Scientist: The binder covers a basic pocket and a neighbouring nonpolar patch, edged with acidic residues, on the phosphohistidine phosphatase SixA from Anaerolineae.

The target sequence is MKLYFVRHGKAQTADGSIPDHDRQLTTDGAARMQTEARVMARLGIKPDRIYSSPRVRALQTAEIIGKAVKTPVEIREEVNFDFDMSAVKALTQGLANEAEIMFVGHNPSMEVVLHQLTGADVMMKVGSLARVDTSTPNSAQHGYLIWLIAPRVFDALAK

The starting minibinder, 91 residues long, is MSPEERRLLEGLVKAIAYLARNPERLIRLLVSLDEEGVPREEFLRVLEKFPEPGRLAEVAREVAREVKNPSQREFLIRIAERLERAAARSQ

In silico complex, binder last:
């Protein structure tokens, strides 16, 4: 399988003025995610499934990507802050070995899952994309980190 | 606290425990958590149970000197102060 991990784009500051679940991408954060999503489409990224955290900033990120790569977005509570290897197993269970799945969510859970899959210590900035190739998505010994694309690399590719 | 919030905080504790082998990395991830909008007071209570909170507080203060964003710096100082109080209690 190809597993894609996206940390949501830049969101409104957490200052307590709104419930955290409802914090949105900033205008700049949404515009940057639209640019990144166009680059993802040009790279041929077309997941079979996009699973999003229910938090609005993650869902907005996922829907921007889903529109660009023409994949519908599905909200999954399992992709929230407590995303873990059991969630990866549950969300990939019964899918074909060649399936391509994108998760749109949060840190530090994404960095932990990436480390458990690949052994790599990665830094997931907002709007970063990682790709892991694995034959068994819940096996820590069999994932290969193929890409880690930070936002500034997306900016360079969009030029 | 609601059962959903407790579950989410327990997930964060597991992630922190997994990453705790590198205190500097853990502290940099905590700056990232501020951007995620994790409930700060509940998260700080979880951090008080971290092994060797005095060492983690030192790292938090070092990272705070490097961070350019004033809100993130203030959060790191609050983390350090909370951890220093926790270290004093476990003497």
């Amino acid at each position: 399988m190809k597993l894609y991990f996206v940390r949501h784009g830049k969101a409104q500051t957490a200052d307590g003025s709104i419930p955290d679940h409802d914090r949105q991408l900033t205008t700049d954060g949404a515009a940057r995610m639209q640019t990144e999503a166009r680059v993802m489409a040009r790279l041929g990224i077309k997941p079979d499934r996009i699973y999003s955290s229910p938090r609005v900033r993650a869902l907005q990120t996922a829907e921007i990507i889903g529109k660009a790569v023409k994949t519908p977005v599905e909200i999954r509570e399992e992709v929230n802050f407590d995303f873990d290897m059991s969630a990866v197993k549950a969300l990939t269970q019964g899918l074909a070995n060649e399936a391509e799945i994108m998760f749109v969510g949060h840190n530090p859970s994404m960095e932990v899952v990436l480390h458990q899959l690949t052994g790599a210590d990665v830094m997931m900035k907002v709007g970063s994309l990682a790709r892991v190739d694995t034959s068994t998505p819940n096996s820590a010994q069999h994932g290969y980190l193929i890409w880690l694309i930070a936002p500034r690399v997306f900016d360079a590719l969009a030029k | 606290m609601s059962p959903e919030e407790r579950r989410l905080l327990e997930g964060l504790v597991k992630a922190i425990a997994y990453l705790a082998r590198n205190p500097e990395r853990l502290i940099r991830l905590l700056v990232s958590l501020d951007e995620e909008g994790v409930p700060r007071e509940e998260f700080l209570r979880v951090l008080e149970k971290f092994p060797e909170p005095g060492r983690l507080a030192e790292v938090a203060r070092e990272v705070a000197r490097e961070v350019k964003n004033p809100s993130q710096r203030e959060f790191l100082i609050r983390i350090a102060e909370r951890l220093e109080r926790a270290a004093a209690r476990s003497q």

How do they meet?

Colleague: Binder helix 1 lies across target F81, P108 and V112, with binder R7 pairing with target E77 and D82. On helix 2, binder R25 pairs with target E111 and D121. From the following loop, binder E36 reaches into the pocket of target R7, H8, R57 and H106. All the structures and binding effects here are computed, not measured.

Scientist: Evaluate S32R: better binder, worse, or equivalent?

Colleague: Worse, by prediction. Binder S32 hydrogen-bonds to target R7, and an arginine might crowd or repel that residue. The variant has no reliable pose, so this is only an inference.

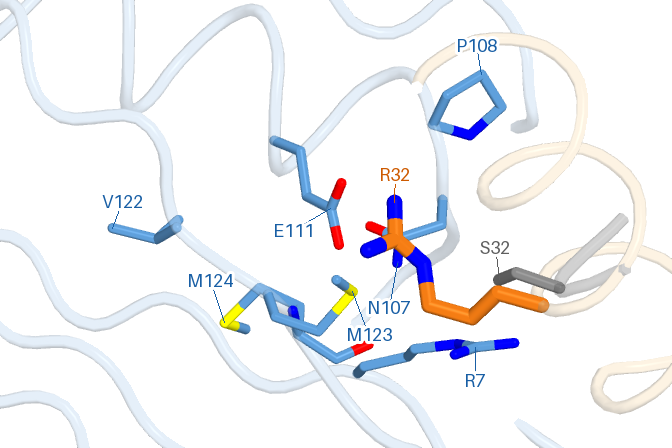
S32R overlaid on the parent's pose near target R7, E111 and M123, with the old side chain gray, the new one orange and target residues blue. Each close-up shows one of several predicted models, with close polar atoms joined by dashes; the text follows the consensus of the predictions, so the two can differ.

Scientist: Does Y18I+E36Q improve binding?

Colleague: No, predicted binding is worse, and the placement is uncertain. Isoleucine cannot keep binder Y18's hydrogen bond to target H115, and glutamine lacks the charge that pairs binder E36 with target R7 and R57. Either loss could matter.

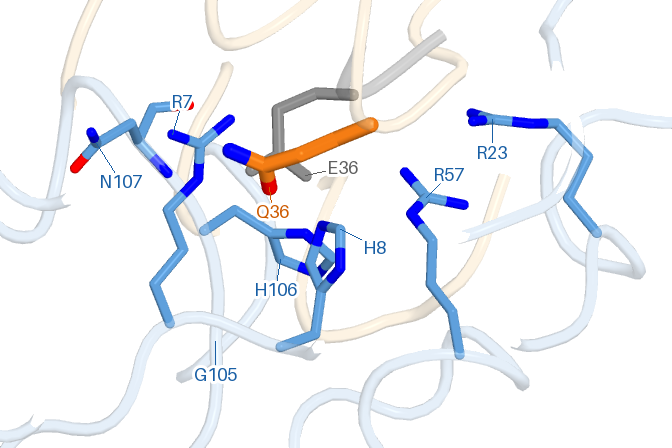
E36Q overlaid on the parent's pose, with target R7, H8, R57 and H106.

Scientist: How does L33E rank against the parent?

Colleague: Above it in the predictions, so it becomes the parent. The loop leucine rests on target P108, whereas the glutamate has no lasting contact. Binder L19 now reaches P108, but several hydrogen bonds disappear, including that of binder S32. The contacts don't readily explain the gain.

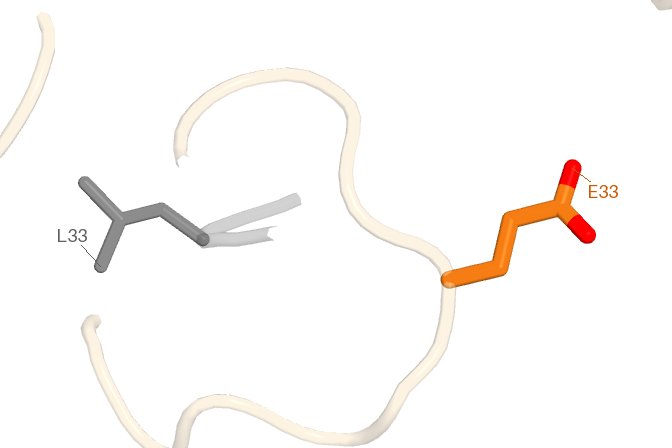
L33E with the old binder overlaid on the new pose and no target residue close enough to draw.

Scientist: L8F+L29Y: good idea or bad idea?

Colleague: Bad idea here, as predicted binding drops. Binder L8 sits against target N80, F81 and D82, while L29 only grazes target P108. Both become bulkier, but without a dependable pose I can't say which causes trouble.

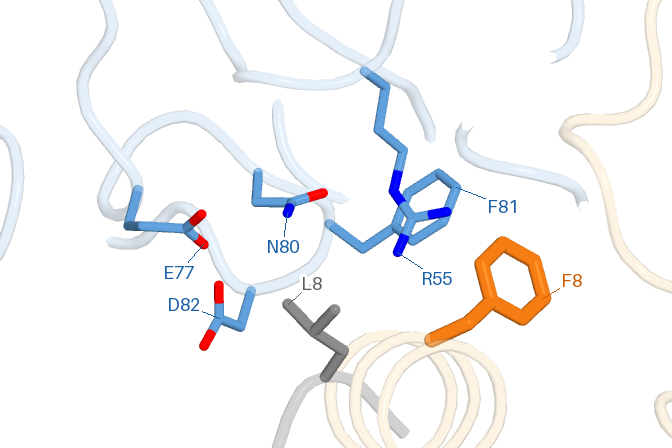
L8F beside target N80, F81 and D82.

Scientist: Is S32R+F50L better, worse, or equivalent?

Colleague: Predicted to be better, and both carry forward. Binder S32 has no stable contact in this parent, whereas R32 forms a salt bridge with target E111 and packs against M123. Binder R25 engages target D121, while binder R21 lets go of it. Position 50 makes no steady contact either way. Since S32R alone fares worse in the starting design, it may depend on E33, L50 or both.

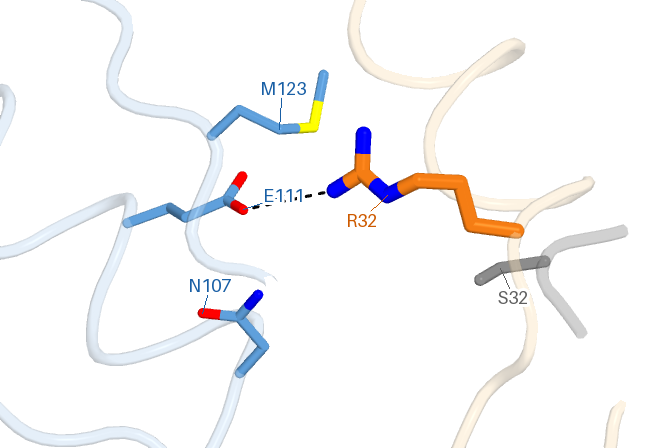
S32R with target N107, E111 and M123.

Scientist: Does L19M help binding?

Colleague: No, it is predicted to be roughly neutral, so the parent stays. The flexible methionine keeps the leucine's contact with target V112 and adds P108, without a clear benefit.

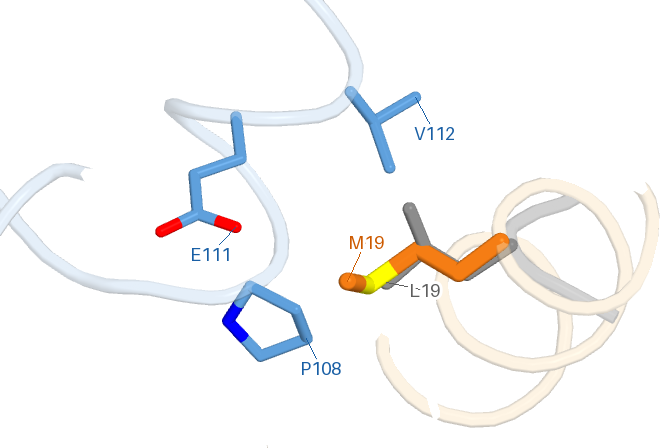
L19M with target P108, E111 and V112.

Scientist: Where does L8F+L19M+R40D rank?

Colleague: Far below the parent in predicted binding, with no trustworthy pose. L19M is tolerated alone, which suggests the cause is the ring at position 8 beside target F81, the charge reversal in binder helix 3, or the combination. Binder R40 itself has no stable target contact.

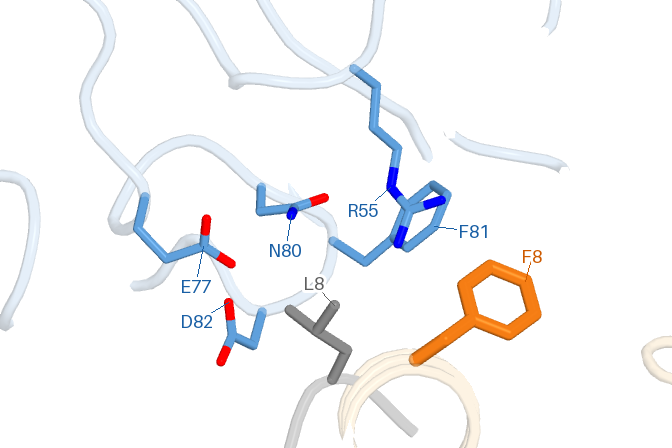
L8F near target R55, N80, F81 and D82.

Scientist: L19F: good or bad for binding?

Colleague: Bad, since modelled binding falls. The ring still touches target V112, but binder L8 loses target N80 and D82. Binder K14 gains a salt bridge to target D84, while binder E10 comes near the like charge of D82. Perhaps a rigid ring shifts helix 1 where leucine and methionine fit comfortably.

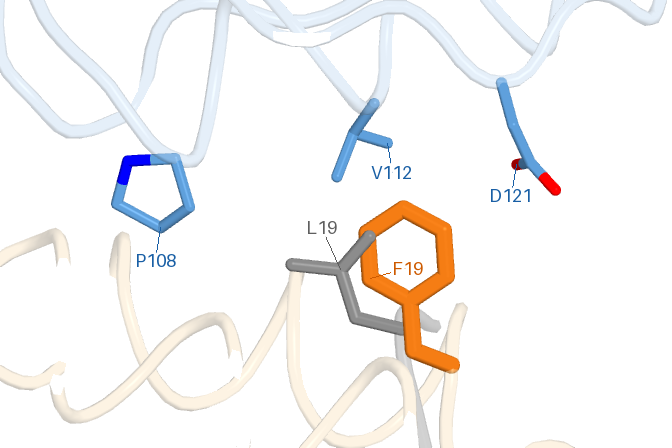
L19F with target P108, V112 and D121.

Scientist: Evaluate A15L+Y18F.

Colleague: A far worse binder by prediction, with no settled pose. Binder A15 lies against target P108, where leucine may not fit. Phenylalanine keeps the ring that Y18 lays on target V112, H115 and Q116, but lacks the hydroxyl for bonding to H115. The two effects can't be separated.

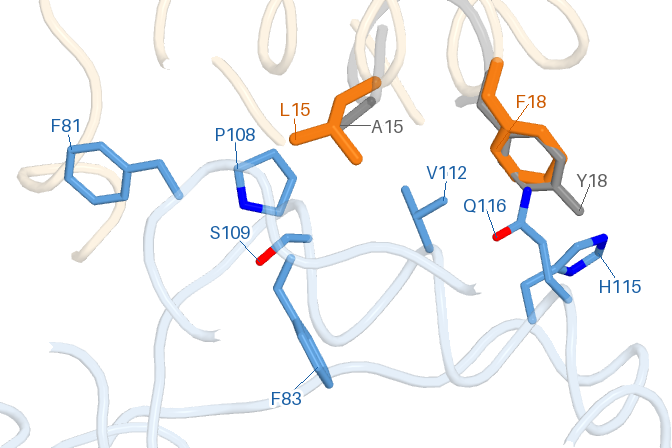
A15L and Y18F with target P108, V112, H115 and Q116.

Scientist: Does L8F+L12Y+L19M+L29Y improve binding?

Colleague: Yes, the prediction improves, making this the parent. Binder Y29 covers target N107, P108 and E111, far more firmly than the leucine's light touch. Y12 keeps the contact with target P108, M19 with V112, and F8 with N80 and F81, while binder K14 pairs with target D84. The rings may fill the patch better together. Both earlier variants with L8F lack Y12, though that doesn't prove the tyrosine deserves the credit.

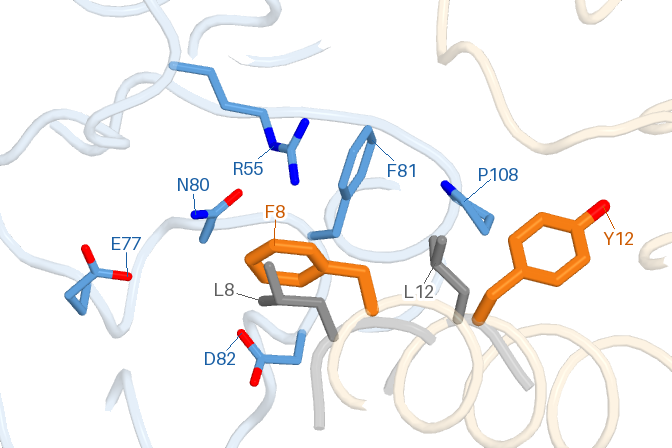
L8F and L12Y with target N80, F81 and P108.

Scientist: How does I16E+R25Y compare with that parent?

Colleague: It is predicted to fall far below, and its position is unresolved. Tyrosine cannot replace binder R25's salt bridges to target E111 and D121. Binder I16 only brushes target P108, but a charge there could disturb nonpolar packing. Both are plausible costs.

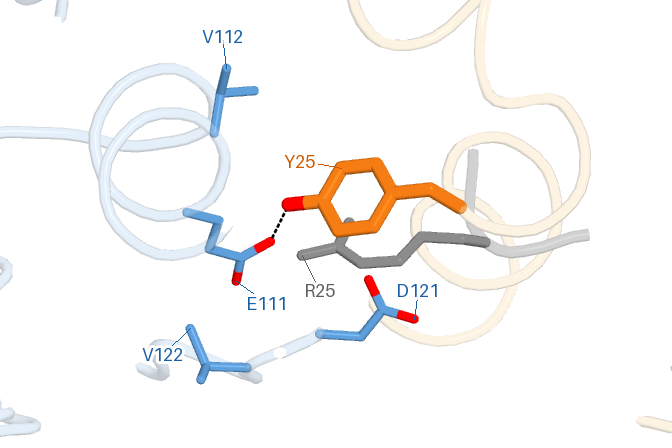
R25Y with target E111, D121 and V122.

Scientist: E33R+E35R: good idea or bad?

Colleague: Bad, with a large predicted drop. In this parent, binder E33 forms a salt bridge with target R7, and the E35 backbone hydrogen-bonds to target R23. Neither arginine holds a contact, and binder Y29 loses target N107. The basic pocket probably repels a more positive loop.

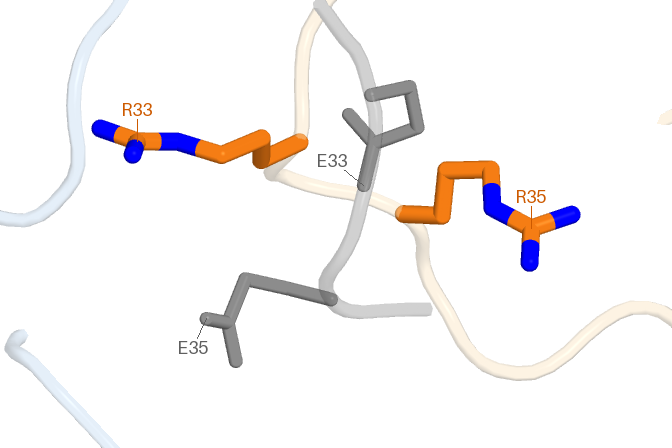
E33R and E35R with the old binder overlaid on the new pose and no target residue close enough to draw.

Scientist: Evaluate R40D alone.

Colleague: Equivalent in the predictions, so it isn't kept. Neither side chain engages the target from helix 3, and this parent tolerates the charge reversal.

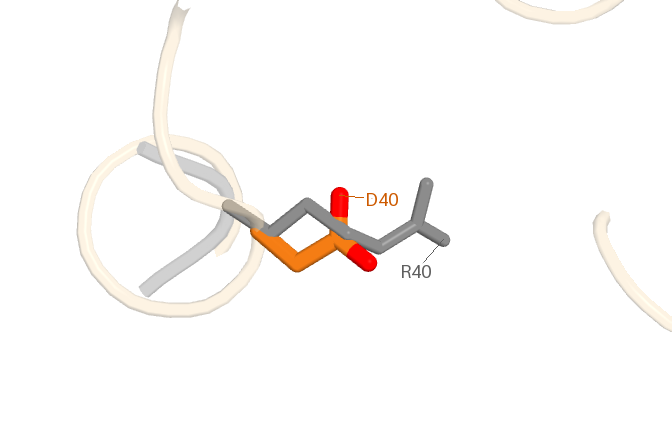
R40D, with no target residue near enough to show.

Scientist: Does L9M improve binding?

Colleague: No, the computed effect is about neutral, and the parent stands. Although position 9 is on helix 1, neither nonpolar side chain makes steady contact with the target.

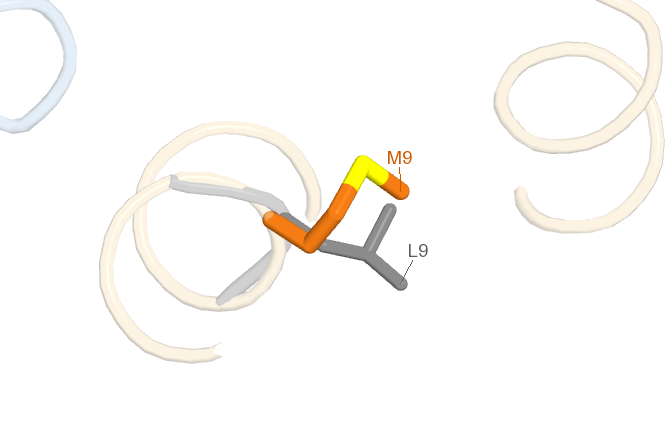
L9M, with no target residue within drawing range.

Scientist: How should F43M rank?

Colleague: Above the parent, by prediction, and it carries forward. Neither residue at this helix 3 position has a lasting target contact, so the interface offers no explanation. A change in the binder's own packing is possible.

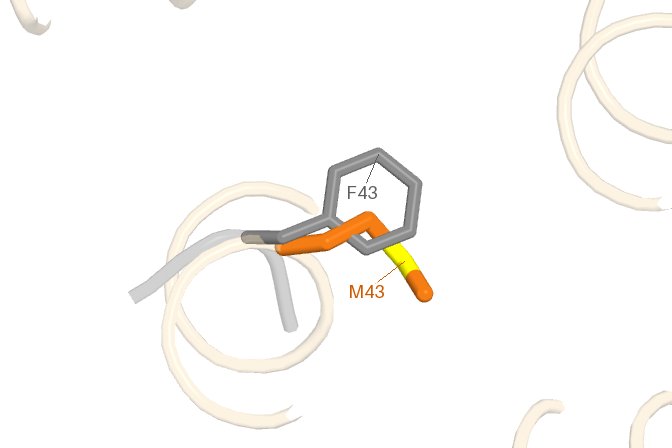
F43M, with no target residue close enough to draw.

Scientist: R7K+A15V+R25M+E33A: good or bad?

Colleague: Bad, as predicted binding falls steeply and no convincing pose emerges. Methionine and alanine remove the charges pairing binder R25 with target E111 and D121, and binder E33 with target R7. Lysine shortens binder R7's reach toward target E77 and D82, and valine adds bulk against P108. No single mutation can be blamed.

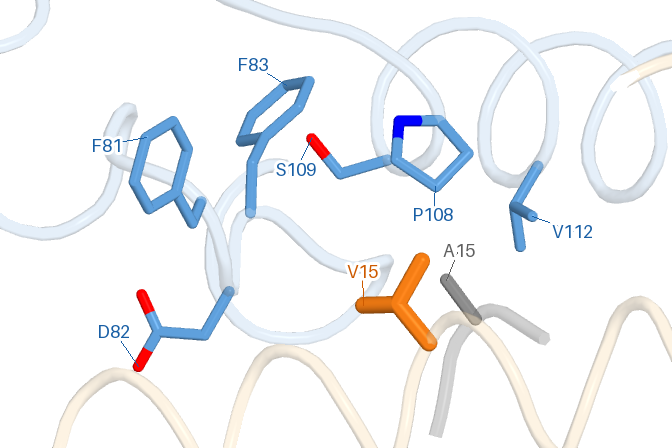
A15V with target F81, P108 and V112.

Scientist: Evaluate R7K+G11L+Y29H+E36T.

Colleague: Far worse, according to the prediction. Binder T36 loses the glutamate's whole network in the pocket, including salt bridges to target R7 and R57. K7 keeps target D82 but loses E77, and H29 trades the tyrosine's packing for a hydrogen bond to target E111. L11 packs against target F81 and D82, where glycine scarcely reaches, but this and other new contacts don't compensate. I suspect the emptied pocket most, though that change isn't isolated.

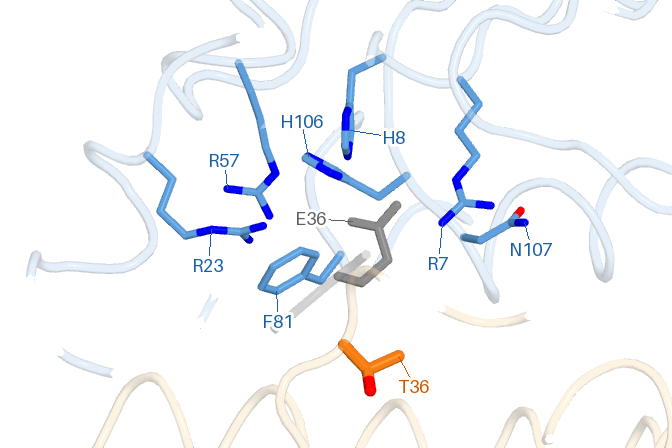
E36T with target R7, H8, R57 and H106.

Scientist: Does L9M+K14R+S90R improve binding?

Colleague: Yes, it is predicted to, and all three are kept. The contacts don't show why. Binder K14's salt bridge to target D84 gives way to a glancing touch from arginine, and positions 9 and 90, the latter on helix 5, have no steady target contact. L9M alone is neutral in an earlier parent.

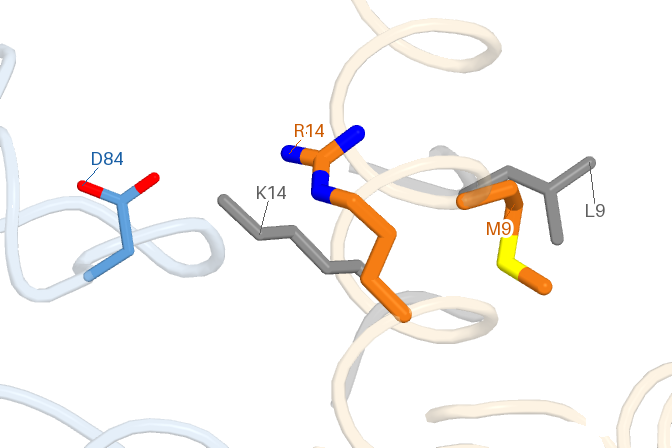
K14R and L9M with target D84.

Scientist: Which design is best overall?

Colleague: That last variant, which has a confidently modelled interface and far better predicted binding than the start. It carries L8F+L9M+L12Y+K14R+L19M+L29Y+S32R+L33E+F43M+F50L+S90R.

Its sequence is MSPEERRFMEGYVRAIAYMARNPERLIRYLVREDEEGVPREEMLRVLEKLPEPGRLAEVAREVAREVKNPSQREFLIRIAERLERAAARRQ

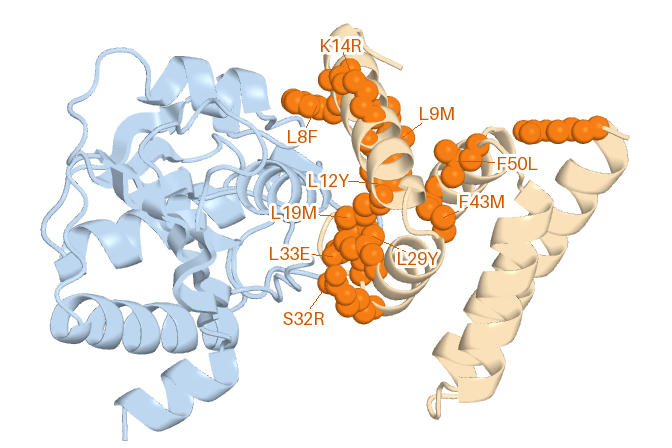
The final complex, with the target pale blue, the binder pale orange and side chains that differ from the start as orange spheres.

Scientist: So what does this target want from a binder?

Colleague: The predictions favor an acidic loop at the basic pocket, with binder E36 reaching target R7, H8, R57 and H106, and binder E33 and E35 pairing with target R7 and K10. At the acidic edges they favor arginines: binder R7 for target E77 and D82, R25 for E111 and D121, and R32 for E111.

Over target F81 and P108, they favor binder F8, Y12 and Y29 as a set, with a small A15. Binder Y18 supplies a ring and a hydrogen bond at target H115, and position 19 suits leucine or methionine against target V112.

They disfavor phenylalanine at binder position 19, along with variants that strip the loop's negative charge, replace R25 or Y18, or enlarge A15, though those changes come only in combinations. Context matters too, since S32R and L8F each appear in both weaker and stronger predicted binders.